Side-chain changes in a minibinder against a MazG nucleotide pyrophosphohydrolase domain protein

Target sequence: MNLIMEISEFQQKMRDLYIHNDKKRGIHRTSLWLGEEMGELMSELKYSIDKIDKQAVAAEMADIYAWVASLANLLEIDLQSIILNKYDKCPKCNSDPCICEKNLP

Starting binder sequence: SELERQIEEVERQLREAKRQAQEVDGRIMRLHSRLEAVEADPGAGDYVRERRELLAEIARLEREFLGIMGRYVRLMARALRLWAERLRREQ

Co-folded model of the target and the binder:
């Protein structure tokens, strides 16, 4: 049973499914569609917390991840590698857990 | 209420902008496929004119797509203000 998928495996899946179309669309139109998808997420979150449709929100989050993976594939960025490198600890205070509030005046 | 009517209208405009963007994007994708076919046989005199015409149409549609997305961004900004106001009134 495939209960866990690595970020790199998801990124490869999006490459396998879409790289041909992604190359025709190019980086700039792809980035504009990502912007539109963020708008759809915001639309699903316009309600009070007790009225949010979590299934619709989850679907928009999946679509956002797909657009980000498409951009990463076009730019030849390894998402898993960069995420692990950047967020091993807080990138601002270098602590895990983050202590930024404790470091402020 | 007037607020609800304004929300319904901006949400309708957002859906229409998305539909228009999808349509234009599909046309650009089809033109790229035609361009690939033309570029596969560059030996004909019509090659230069057909390639030039396809590239010009793609560029025009790219500008149209950007215009649609600019309108989408402005509509979303308005929608966010209206949604926030509705939430305030519910408190």
């Amino acid at each position: 049973m495939n209960l866990i998928m690595e970020i790199s495996e998801f990124q490869q899946k999006m490459r396998d499914l879409y790289i041909h179309n992604d190359k025709k669309r190019g980086i700039h139109r792809t980035s504009l569609w990502l912007g539109e998808e963020m708008g759809e997420l915001m639309s699903e979150l316009k309600y009070s917390i007790d009225k949010i449709d979590k299934q619709a929100v989850a679907a928009e989050m999946a679509d956002i991840y797909a657009w980000v993976a498409s951009l990463a594939n076009l730019l030849e960025i390894d998402l898993q590698s960069i995420i692990l490198n950047k967020y091993d600890k807080c990138p601002k205070c270098n602590s895990d857990p983050c202590i930024c509030e404790k470091n402020l005046p | 209420s007037e607020l609800e009517r304004q929300i319904e209208e901006v949400e309708r405009q957002l859906r229409e902008a998305k539909r228009q963007a999808q349509e234009v994007d599909g046309r650009i994708m089809r033109l790229h496929s035609r361009l690939e076919a033309v570029e596969a046989d560059p030996g004909a005199g019509d090659y230069v004119r057909e390639r030039r015409e396809l590239l010009a149409e793609i560029a025009r549609l790219e500008r149209e797509f950007l215009g649609i997305m600019g309108r989408y961004v402005r509509l979303m900004a308005r929608a966010l203000r209206l949604w926030a106001e509705r939430l305030r009134r519910e408190q």

The site on the MazG domain protein was a mostly helical stretch running from about Asn21 to a loop at Lys46 to Ser48. It presented basic Lys24, Arg25 and Arg29 at one end, then hydrophobic Leu32 and Trp33, then acidic Glu36 and Glu40. The 91-residue binder lay against it with two helices.

All structures and binding outcomes described here were computed predictions, not measurements. Each trial altered the best design so far, called the baseline, and was compared with it.

Trial 1, Glu62Pro, gave a poorer predicted binder. Glu62, in the binder's second helix, had rested against target Arg29 and formed a salt bridge with it. With proline, the binder could not be placed reliably on the target. Proline both removes the charge and disrupts helical hydrogen bonding, and either could have been responsible.

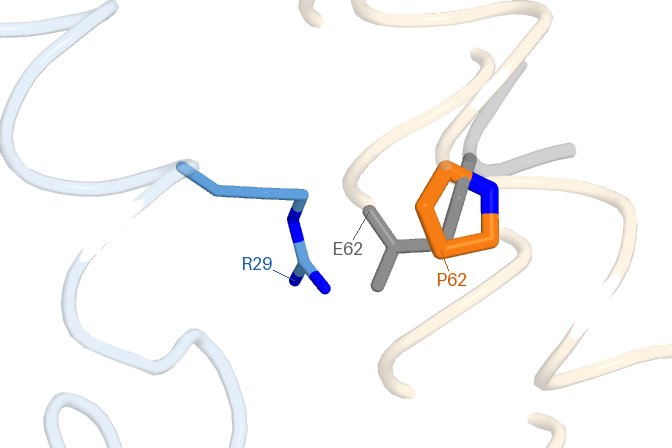
Glu62Pro beside target Arg29, with the old side chain in gray, the new one in orange and the target in blue. Dashes in these pictures mark polar contacts in a single prediction; the text goes by what most predictions agree on, which may be fewer bonds.

Trial 2 combined His32Ala+Leu66Phe and ranked higher, becoming the baseline. Binder His32 had only grazed target Lys24, and alanine made no consistent contact in this model. Phe66 lay against target Leu32, which leucine had hardly reached. Elsewhere, binder Lys18 gained a salt bridge to target Glu36, while binder Met69 lost contact with target Trp33. Because the changes came together, neither could be credited alone.

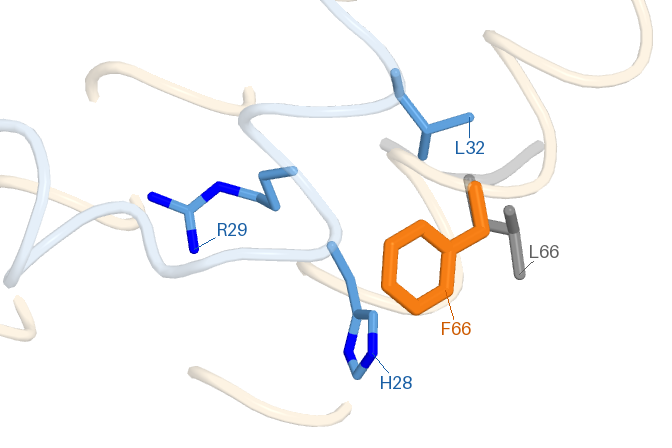
Leu66Phe with target His28, Arg29 and Leu32.

In trial 3, Arg74Ala left the ranking about the same and was not kept. Neither arginine nor alanine at this second-helix position engaged the target in a lasting way, so there was probably little to lose.

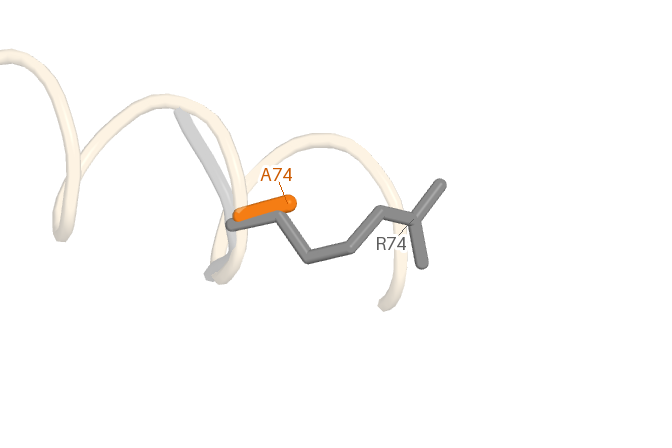
Arg74Ala, with no target residue near enough to draw.

With Ala21Leu, in trial 4, the design was predicted to bind much more weakly. Both side chains met target Trp33 from the first helix, but in the variant, target Glu36 lost its salt bridge to binder Lys18 and its contact with binder Met69. Leucine may have been too bulky for the space beside the tryptophan, displacing the neighboring interface.

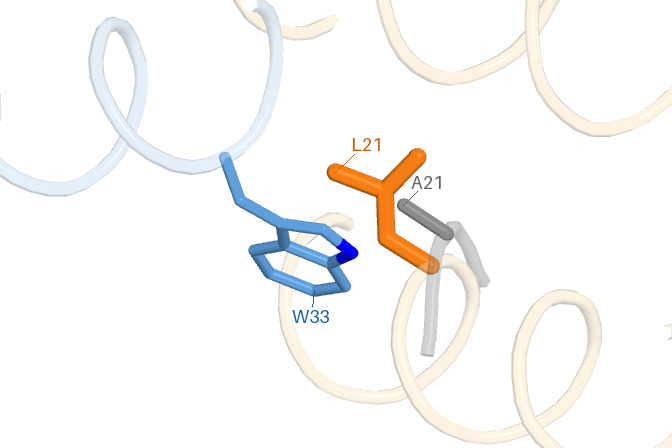
Ala21Leu beside target Trp33.

Trial 5, Arg81Glu, produced a better predicted binder and was carried forward. Neither residue at this second-helix position had a regular partner on the target, so the contacts did not explain the gain. An effect on the binder's overall charge was one possibility.

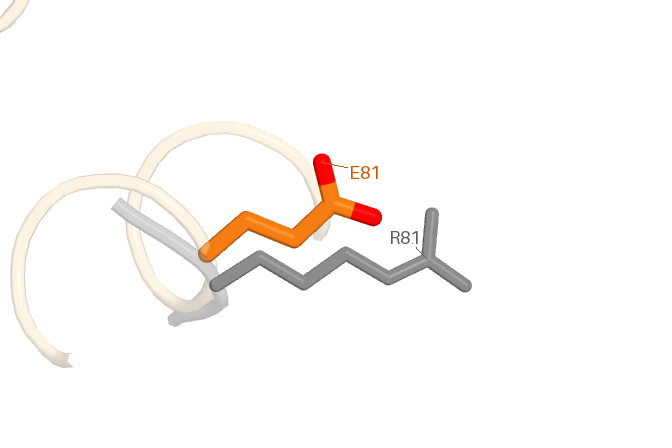
Arg81Glu, with no target residue within drawing range.

Leu87Phe ranked lower in trial 6. Near the end of the second helix, Leu87 had nestled against Ser48 in the target's loop, whereas phenylalanine only brushed it. The rigid ring seemed to fit this edge of the site less well than the smaller, branched side chain.

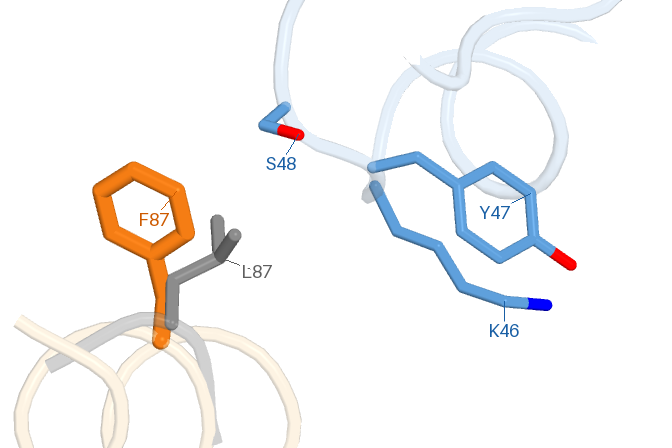
Leu87Phe with target Lys46, Tyr47 and Ser48.

Trial 7 made Gln22Arg, and predicted binding was essentially unchanged, so the baseline kept glutamine. Both residues leaned on target Trp33 from the first helix. Each can lay its methylene groups against an aromatic ring, which may be why the added charge mattered little.

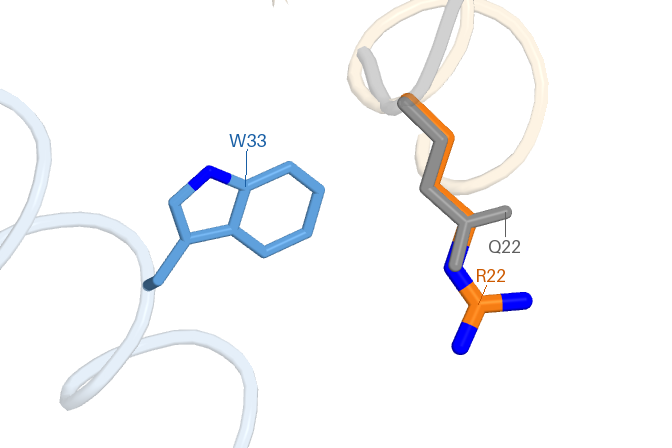
Gln22Arg beside target Trp33.

In trial 8, Glu11Asp was predicted to bind more weakly. The salt bridge from this first-helix position to target Lys46 survived, but binder Leu87 lost target Ser48, and binder Ala32 lost a contact with target Lys24 that was present in the baseline. Aspartate is one methylene shorter, and keeping the bridge may have required the binder to shift.

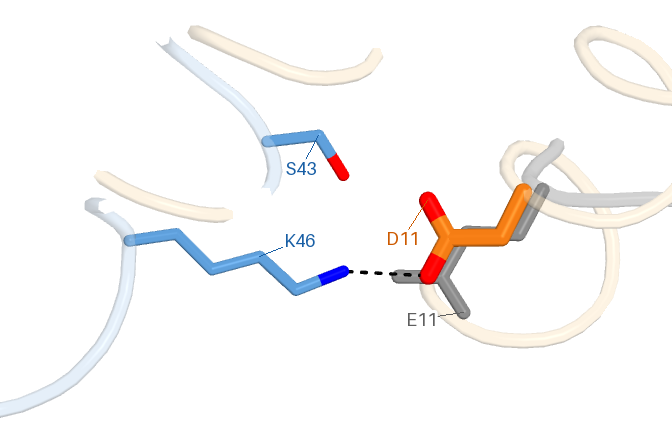
Glu11Asp with target Ser43 and Lys46.

Trial 9, Trp83Tyr, ranked far lower. Like the tryptophan, tyrosine reached target Ser43 and Lys46 from the second helix, and it added a hydrogen bond to Ser43. Binder Glu11 and Glu90 also gained hydrogen bonds, to target Ser43 and Ser48 respectively, while binder Leu87 came away from Ser48. The new polar contacts apparently could not replace the broad surface of the indole ring.

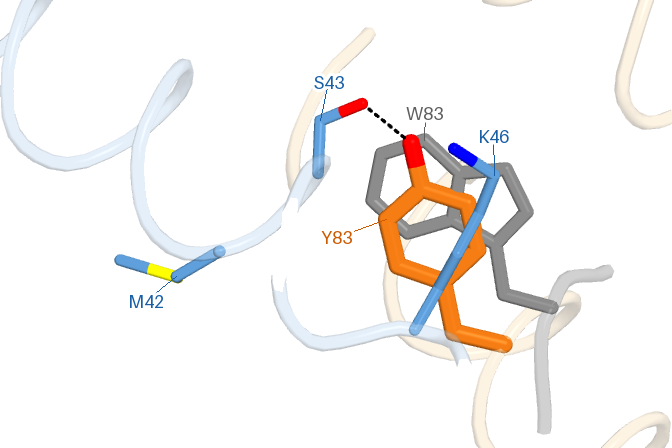
Trp83Tyr with target Met42, Ser43 and Lys46.

Glu62Trp made a far poorer predicted binder in trial 10. It removed the carboxylate that had paired with target Arg29, and no dependable model of the complex emerged. Tryptophan is much easier for a helix to accommodate than proline, so the two results together suggested that the charge pair mattered, although bulk may have added to the penalty here.

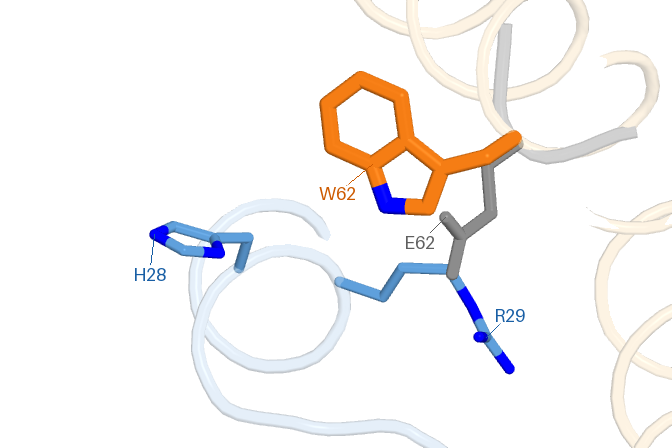
Glu62Trp with target His28 and Arg29.

Trial 11 paired Glu11Met+Phe65Met and was predicted to bind much more weakly. Binder Glu11 had formed the salt bridge to target Lys46, and binder Phe65 had sat among target Arg29, Leu32 and Trp33. Methionine supplies neither a charge nor a flat ring. The variant's position on the target was uncertain, and the loss could not be divided between the changes.

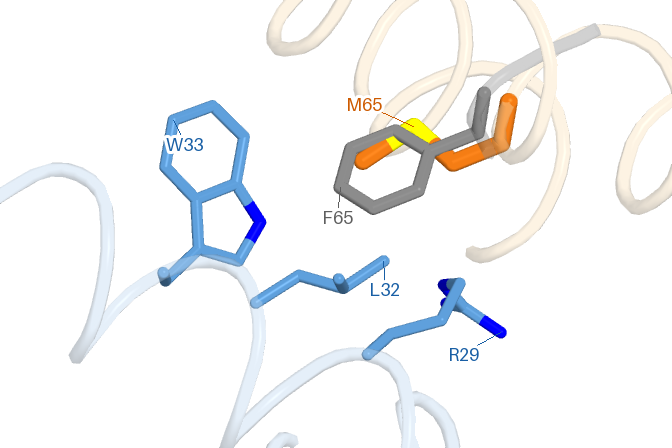
Phe65Met with target Arg29, Leu32 and Trp33.

In trial 12, Val73Phe was predicted to bind more tightly and entered the baseline. Valine on the second helix had made no sustained contact, whereas phenylalanine reached target Leu32 and Gly35. Glycine leaves an open patch on a helix surface, and covering it plausibly outweighed the loss of a contact between binder Met76 and target Met42.

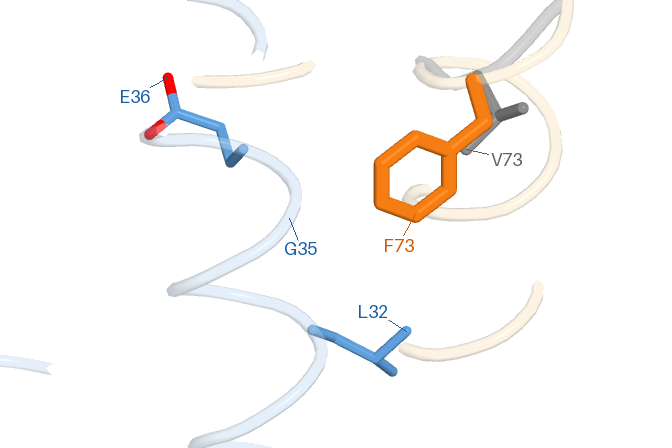
Val73Phe with target Leu32, Gly35 and Glu36.

Trial 13, Phe65Asn+Met69Ile, ranked far lower. In the baseline, Phe65 had covered target Arg29, Leu32 and Trp33, and Met69, a helical turn away, had touched target Leu32 and Glu36. The variant had no trustworthy bound arrangement. Small, polar asparagine probably suited the hydrophobic patch poorly, and isoleucine lacks methionine's reach, but neither change was tested alone.

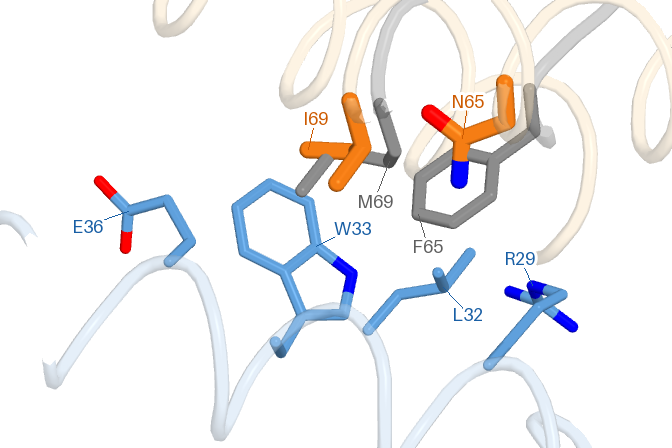
Phe65Asn+Met69Ile with target Arg29, Leu32, Trp33 and Glu36.

Phe66Ser, in trial 14, gave a better predicted binder and was kept. Serine only skimmed target Leu32, where phenylalanine had made fuller contact. However, binder Asp25 gained a hydrogen bond to target Trp33, and binder Glu62 settled against target Arg29. With Phe73 now nearby, a large ring at position 66 may have been unnecessary, and removing it may have let the neighbors fit more closely.

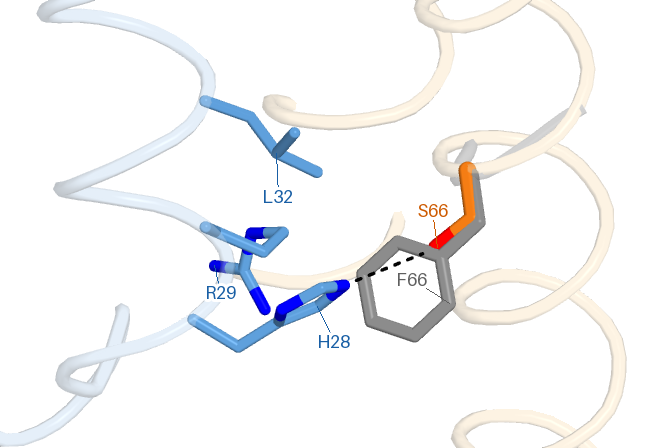
Phe66Ser with target His28, Arg29 and Leu32.

Trial 15 made Asp25Ile, which was predicted to bind far more weakly. From the first helix, Asp25 had formed a salt bridge with target Arg29 while both touching and hydrogen bonding to target Trp33. Isoleucine can make neither polar interaction, a likely reason why the binder could no longer be positioned with confidence.

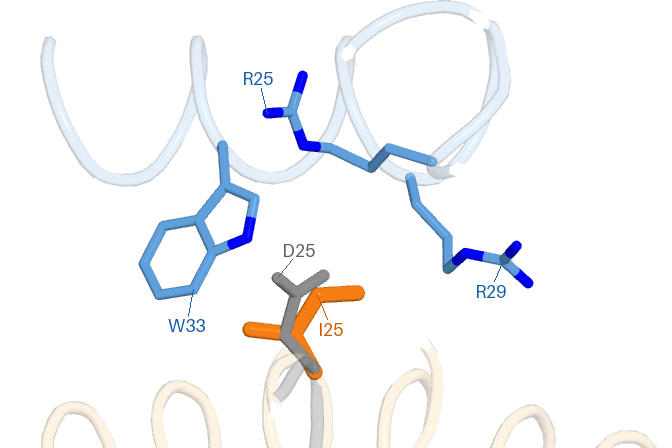
Asp25Ile with target Arg25, Arg29 and Trp33.

In trial 16, Ala17Val ranked about level with the baseline and was not adopted. Neither side chain at this first-helix position kept in contact with the target. A salt bridge appeared between the binder's own Glu36 and target Lys24, without evident benefit.

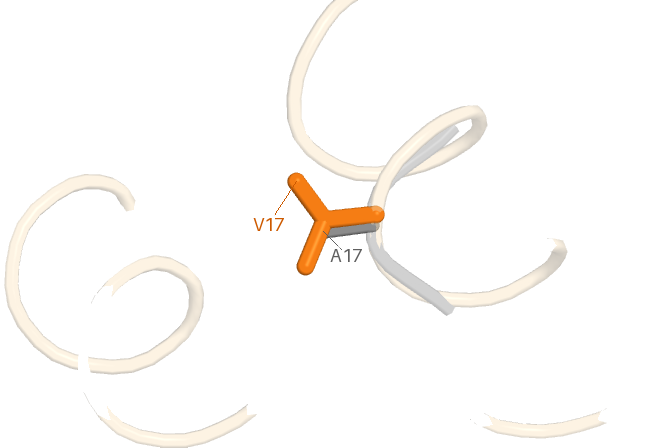
Ala17Val, with no target residue close enough to show.

Trial 17, Arg74Ala+Glu81Ala, made little difference to predicted binding, and the baseline stood. Both positions lacked stable target contacts before and after. Removing a positive and a negative residue together preserved the net charge, so the gain in trial 5 may have reflected overall charge or the loss of Arg81 more than a need for glutamate.

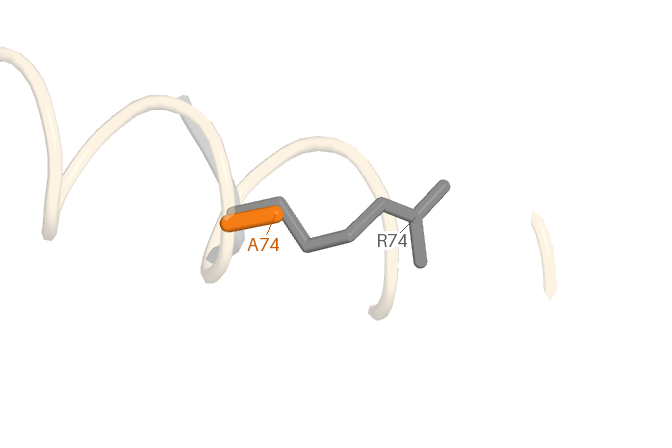
Arg74Ala, with no target residue in drawing range.

Lys18Arg+Trp83Ile yielded a much poorer predicted binder in trial 18. Arginine preserved lysine's salt bridges to target Glu36 and Glu40. Isoleucine touched only target Lys46, whereas Trp83 had also spanned Met42 and Ser43, and binder Leu87 lost target Tyr47 and Ser48. Binder Arg86 no longer sat near the like charge of target Lys46, but any relief was insufficient. The contacts and trial 9 pointed toward the missing tryptophan, although this pair did not isolate it.

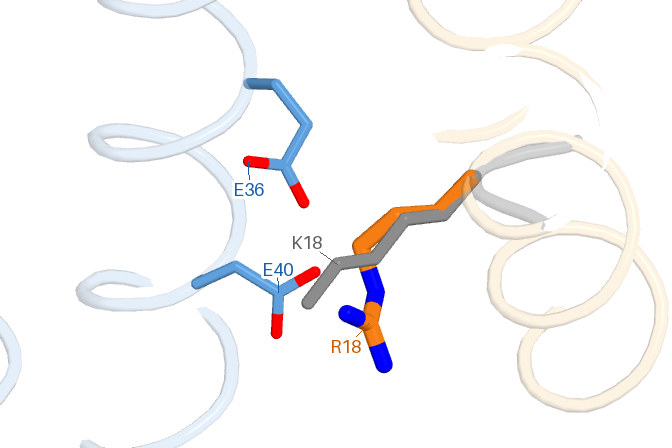
Lys18Arg with target Glu36 and Glu40.

The best design overall was that of trial 14, which differed from the start by His32Ala+Leu66Ser+Val73Phe+Arg81Glu. It ranked far higher than the starting design, and its interface was predicted with confidence.

Final binder sequence: SELERQIEEVERQLREAKRQAQEVDGRIMRLASRLEAVEADPGAGDYVRERRELLAEIARLEREFSGIMGRYFRLMARALELWAERLRREQ

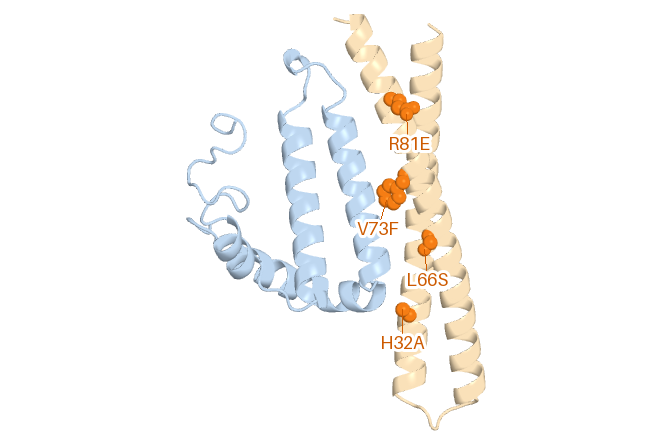
The whole final complex, with the target in pale blue, the binder in pale orange and the side chains that differ from the start as orange spheres.

For this target, the predictions favored a hydrophobic strip along the binder's second helix, supported by matched charges. Binder Phe65 and Met69 covered the area around target Leu32 and Trp33, though they were changed only in combinations. An aromatic ring at binder position 73 covered target Gly35, and binder Tyr72, Met76 and Leu80, none of them varied, continued the strip over target Glu36, Gly39 and Met42. Toward the target's loop, tryptophan was preferred at binder position 83 and leucine at 87.

The favored polar residues on the binder were acidic Asp25 and Glu62 facing target Arg29, a glutamate at 11 with the length to reach target Lys46 comfortably, and a basic residue at 18 facing target Glu36 and Glu40. Small side chains were preferred at binder position 21 and, with Phe73 present, at 66, while the changes tried at 17, 22 and 74 mattered little. The predictions argued against replacing the acids around target Arg29 with proline or hydrophobic residues, crowding target Trp33 from binder position 21, and shrinking binder Trp83, even in exchange for extra hydrogen bonds.